Nanobody recognition of a DUF4878 domain-containing protein

The surface covered by this nanobody lies where helices meet strands on a DUF4878 domain-containing protein from Actinomycetota. Aromatic and aliphatic side chains form a hydrophobic patch there, accompanied by polar side chains and backbone groups available for hydrogen bonding. All structures and binding outcomes described here are computed, and none is measured.

Target sequence: MRRKPTALALAVALAAAFAACGESDQEQAREVAQDYVEASNEGDFEAVCELYSQQFIEELGVGDCAAFVEENSSGAESELELVDVRAREDVATADIDIVSEGGGPIRVGLRMELNDADEWEIVSLQ

Starting binder: QVQLVESGGGSVQAGGSLRLSCVASGDTFRINIMGWFRQAPGKEREGVAALSKIDGSTYYADSVKGRFTVSLDNAKNTVYLQMNSLKPEDTALYYCAATLFWGIANIKPSNYSYWGQGTQVTVSA

Folding the sequences together gives this model.
Amino acid sequence: MRRKPTALALAVALAAAFAACGESDQEQAREVAQDYVEASNEGDFEAVCELYSQQFIEELGVGDCAAFVEENSSGAESELELVDVRAREDVATADIDIVSEGGGPIRVGLRMELNDADEWEIVSLQ
Amino acid sequence: QVQLVESGGGSVQAGGSLRLSCVASGDTFRINIMGWFRQAPGKEREGVAALSKIDGSTYYADSVKGRFTVSLDNAKNTVYLQMNSLKPEDTALYYCAATLFWGIANIKPSNYSYWGQGTQVTVSA
């Protein structure tokens, strides 16, 4: 326990410095993009939709986000692979490959923005 | 918000040609896939052709392959459906559709969130 460096602690502290200060915006944005990829590949479409901003859900124009994503993501033999994430100030982008059997990967993108609680949300797909 | 307006429908004799246009407005740079669908009286809406703005690929229903061509003018936010060698069974109300969601280009109506009001195509024998 006391071998926890930092810890933690530091309570408090470090982190004040701690989690927020211990991880860059790049790392935090990457975590959201990775969560998106993992939830998508696992078929946890409620979890996928929790990563979307409310405004993006409204712009999709659908009544049930999870059901919509499930219908649009059910490529039987495809999956997502995270390629790269770049964060700058309050915007981040992730490059993702859609990988399927028999075809080459298709490169798509996530755009993420920080919300009022300083949490990254997905605001568009490209 | 995205709005879609179709034009170019009309009446033609079998063997003729028509070109449909669909102009998108609003948040058009966020559109990832556009498609053409049709519905004849008493039938379910069916997919005709689709184009992905992501990789430029196209997809066609078997009933129209070789006769119809979908294309995009990105600068004008306009997708076209060139319909050649028209047959009476092509008679239908034709809809343009779009989605902001990514994915594989396809002709499933459920994958599309924005729809035009349709343009009538009538092919007489």

Numbering is sequential along each chain and follows no antibody scheme. In the starting complex, the binder's CDR3 loop sets F101 against target F68, V69, N72 and L125, and W102 against target Y36, V108, G109, L110 and L125. From CDR1, binder R30 forms a salt bridge with target E59. Each mutant is made from, and compared with, the best binder so far, called the reference.

1. The mutant L100F+S113D alters CDR3, where L100 rests against target E59 and S113 hydrogen-bonds to the backbone of target L60. According to the structural model, the pair greatly decreases binding. No reliable bound arrangement emerges. A bulkier ring may crowd the site, or the new carboxylate may repel target E59, but the effects cannot be separated. The starting design remains the reference.

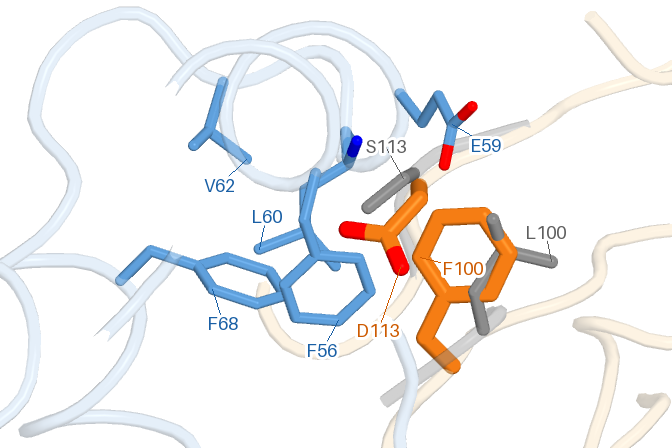
L100F+S113D near target F56, E59, L60, V62 and F68, with old side chains gray, new ones orange and target residues blue. The close-ups each come from a single predicted structure, whose polar contacts are dashed; the text goes by what most predictions agree on, which may be fewer bonds.

2. D55G removes a CDR2 side chain that only grazes target I106. Predicted binding after this edit deteriorates sharply, and the edit is dropped. The mutant cannot be placed with confidence, and so faint a contact hardly explains the loss. Glycine may make the loop too flexible.

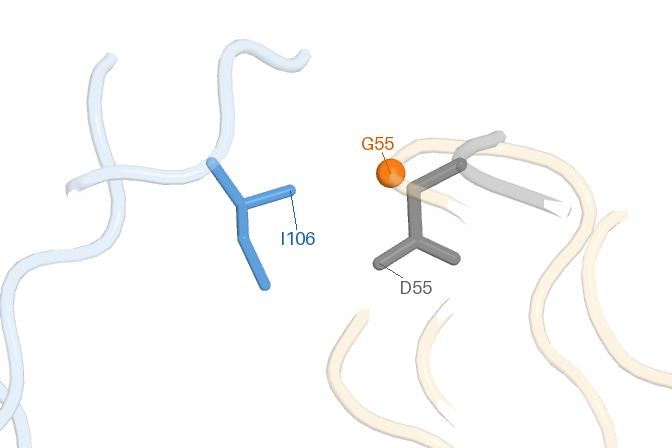
D55G beside target I106.

3. N111Y puts an aromatic ring in place of a CDR3 amide that lies against target N72. For this mutant, the predicted affinity improves. Tyrosine meets the same residue, while binder F29 loses its backbone hydrogen bond to target Q126. The broader ring probably offers a better packing surface. N111Y enters the reference.

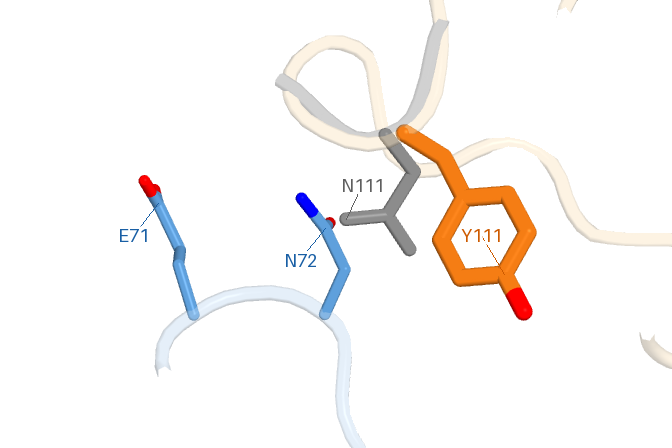
N111Y beside target E71 and N72.

4. Consider Y111Q, which exchanges the ring lying on target N72 for a flexible amide. Relative to the reference, the computed affinity is lowered. Glutamine still reaches target N72, but binder I54 loses its packing against target V108. Both amides tried here trail tyrosine, suggesting that the ring itself matters. Y111 stays.

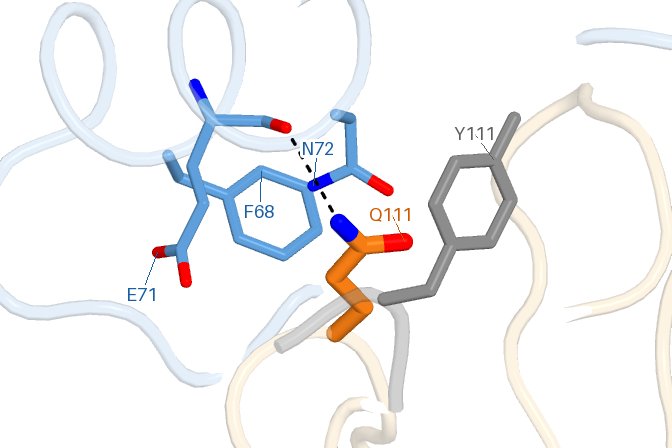
Y111Q with target F68, E71 and N72.

5. T99I replaces a hydroxyl-bearing CDR3 residue that has no lasting contact with the target. Predicted affinity is severely compromised, and threonine is retained. With no dependable model of the complex, contacts offer no explanation. Threonine may help shape the stretch of loop that presents binder L100, F101 and W102.

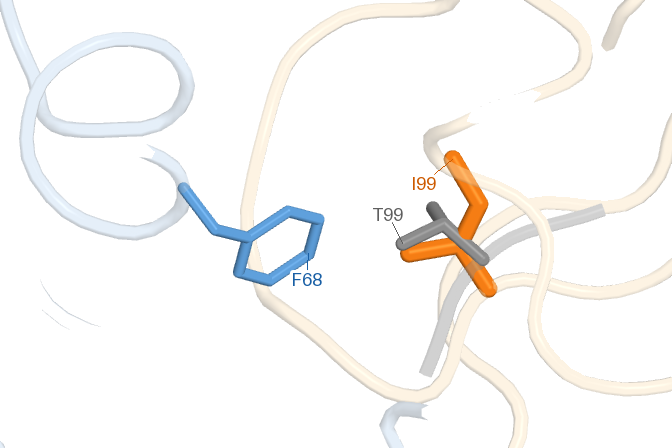
T99I with target F68.

6. I33G strips the side chain from a CDR1 residue that likewise has no lasting target contact. Modelled binding with I33G improves greatly. Glycine makes no steady contact either, but interactions appear elsewhere: binder R30 packs against target S124, binder K108 forms a salt bridge with target E71, and binder Y111 reaches target F68. Less bulk or greater backbone freedom may let the loops settle more closely. I33G joins N111Y in the reference.

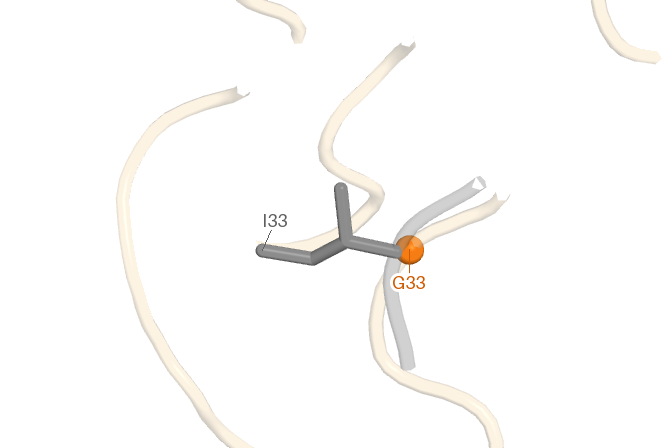
I33G, with no target residue near enough to be drawn.

7. L100E+N106D brings two acids into CDR3, where L100 now lies against target F56 and E59, and N106 brushes target N72. According to the structural model, the pair decreases binding steeply. No trustworthy complex is obtained. A carboxylate would plausibly suit neither the ring of target F56 nor the charge of target E59, although N106D may share the blame. Neither edit is kept.

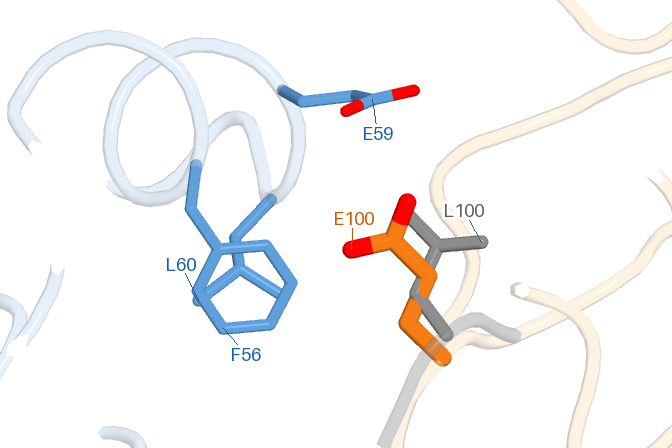
L100E among target F56, E59 and L60.

8. I104P+A105V changes adjacent CDR3 residues, neither in steady contact with the target. Predicted binding after these edits improves. Proline lies against target S73 and S74, whereas valine gains no regular partner. The proline ring may both add contact and restrain the loop, but an indirect contribution from valine cannot be excluded. Both edits pass into the reference.

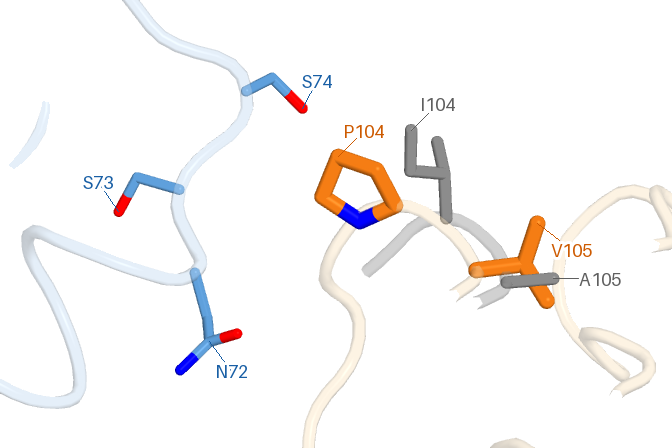
I104P+A105V near target N72, S73 and S74.

9. F29D+F101Q replaces two aromatic residues: F29 in CDR1 skims target Q126, and F101 in CDR3 nestles among target F68, V69, N72 and L125. For this mutant, the expected affinity declines drastically. Its placement on the target is uncertain. Exchanging a ring for a polar amide in a largely hydrophobic site is the likelier cause, though F101Q is not tested alone. Both phenylalanines stay.

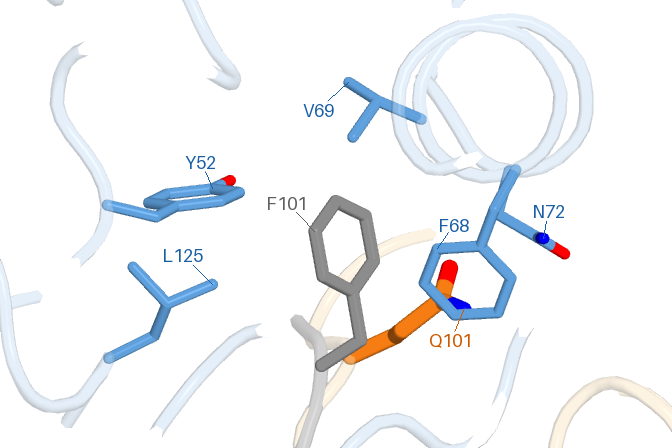
F101Q among target Y52, F68, V69, N72 and L125.

10. Consider N106K, which puts a long cationic side chain where asparagine lightly touches target N72. Relative to the reference, the predicted affinity is lowered. Lysine gains a hydrogen bond to target N72, but binder K108 loses its own, and binder S113 loses its bond to the backbone of target L60. The two lysines may compete for one partner, so that the new bond merely displaces an old one. N106 is retained.

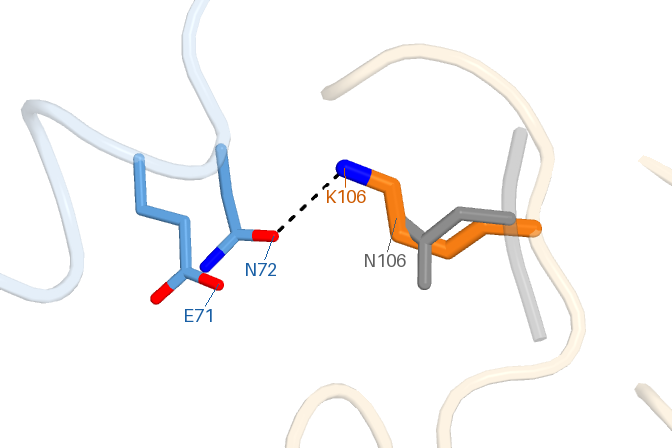
N106K beside target E71 and N72.

11. P104I+Y111Q removes the proline resting on target S73 and S74 and the tyrosine resting on target F68 and N72. Computed affinity is heavily compromised. Of those partners, isoleucine keeps only S74 and glutamine only N72, and binder K108 loses its hydrogen bond to target N72. The drop exceeds that of Y111Q alone, hinting that proline matters too, although that comparison involves an earlier reference. Neither edit is adopted.

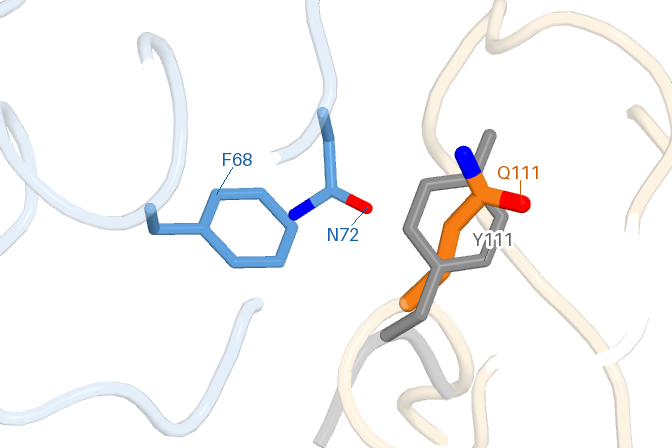
Y111Q beside target F68 and N72.

12. Y114K substitutes lysine for a CDR3 tyrosine that hydrogen-bonds to target E59. Predicted binding with Y114K holds at about the same level. Despite its complementary charge, lysine only brushes that glutamate. Binder S113 trades its hydrogen bond to the backbone of target L60 for packing, and binder L100 loses its packing against target F56. The tyrosine's bond appears dispensable, but the reference is unchanged.

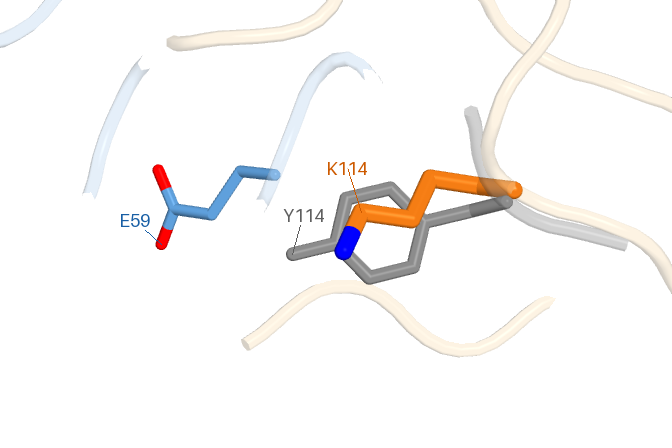
Y114K beside target E59.

13. G103L+S113Y enlarges two small CDR3 residues: G103 just reaches target N72, and S113 hydrogen-bonds to the backbone of target E59 and L60. According to the structural model, the pair greatly decreases binding. No convincing bound geometry results. Leucine may distort the loop beside binder W102, or tyrosine may not fit where serine approaches the target backbone. Both edits are discarded.

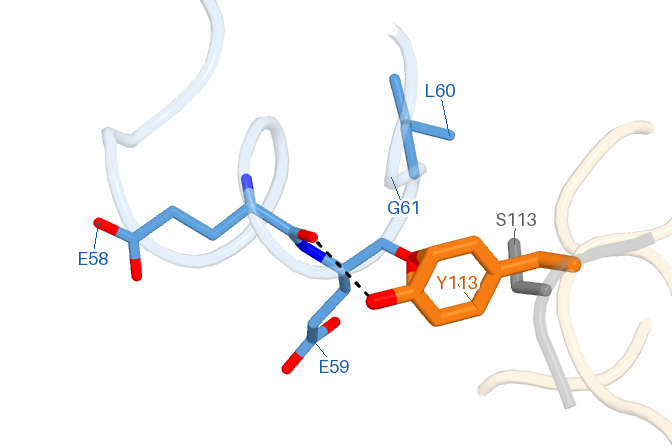
S113Y near target E58, E59, L60 and G61.

14. Y114G removes the side chain of the tyrosine bonded to target E59. Modelled binding after this edit remains comparable. Glycine has no persistent target contact, and binder S113 again packs against target L60 instead of bonding to its backbone. Together with Y114K, this suggests that the side chain at position 114 contributes little overall. The reference keeps Y114.

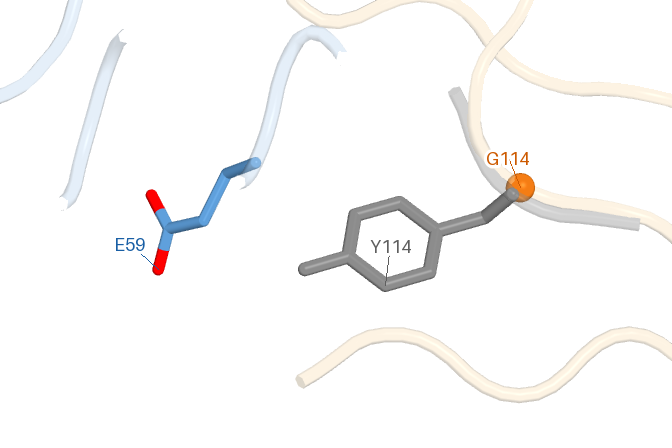
Y114G beside target E59.

15. D55N neutralizes the CDR2 aspartate, which in the current reference leans on target I106. For this mutant, the predicted affinity holds roughly steady. Asparagine preserves the contact. Since glycine fares so poorly here in the starting design, side-chain shape or backbone restraint probably matters more than charge. D55 stays.

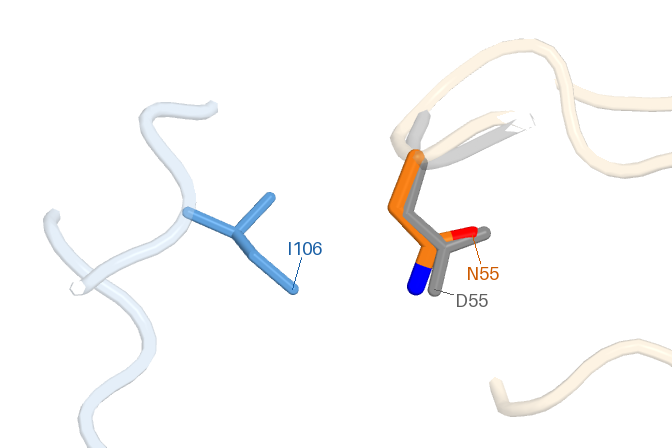
D55N beside target I106.

16. Consider L100H, which places a polar ring where leucine packs against target F56 and E59. Relative to the reference, the computed affinity is lowered. Histidine makes only glancing contact with target F56, E59, L60 and L125, and binder Y114 loses its hydrogen bond to target E59. Loose contacts apparently cannot replace a snug aliphatic fit. Leucine is retained.

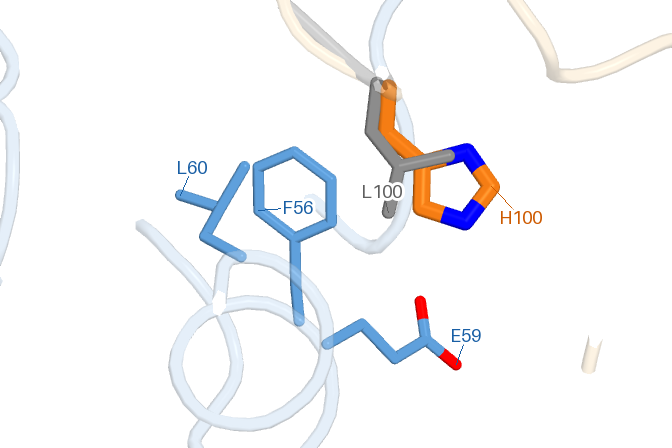
L100H among target F56, E59 and L60.

17. I54V shortens a CDR2 side chain that sits against target V108. Predicted affinity is essentially unaltered. Valine only grazes target I106 and V108, suggesting that this part of the interface tolerates slightly looser hydrophobic packing. The edit is not carried forward.

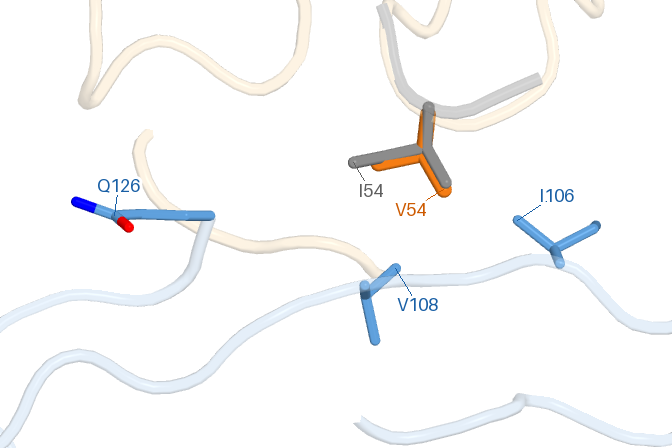
I54V near target I106, V108 and Q126.

The best design overall is mutant 8, which carries I33G+I104P+A105V+N111Y. It is predicted to bind far better than the starting design, and its interface is modelled with confidence.

Final binder: QVQLVESGGGSVQAGGSLRLSCVASGDTFRINGMGWFRQAPGKEREGVAALSKIDGSTYYADSVKGRFTVSLDNAKNTVYLQMNSLKPEDTALYYCAATLFWGPVNIKPSYYSYWGQGTQVTVSA

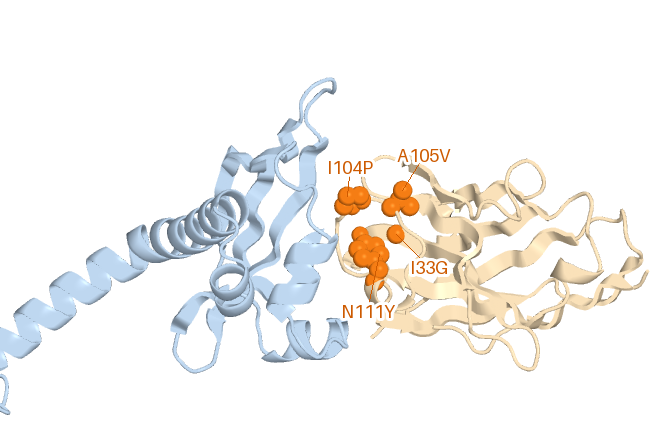
The final complex, with the target pale blue, the binder pale orange and side chains that differ from the start as orange spheres.

Against this target, the predictions favor a hydrophobic CDR3 center: leucine at 100 against target F56 and E59, phenylalanine at 101 among target F68, V69 and L125, and tryptophan at 102, never varied here, against target Y36 and the strands. They also favor an aromatic ring at binder position 111 beside target F68 and N72, the P104 and V105 pair near target S73 and S74, and glycine at 33, which seems to act indirectly.

Polar contacts complete the modelled interface. Binder R30 and K108 pair with target E59 and E71 respectively, while binder R30, N32 and S113 bond to the target backbone. Binder position 114 is permissive, 54 accepts valine, and 55 accepts asparagine. The predictions disfavor glycine at 55, isoleucine at 99, histidine at 100, lysine at 106 and amides at 111. On the weaker evidence of paired edits, they also argue against acidic or bulkier residues at 100 and 113, a polar residue at 101 and a large one at 103.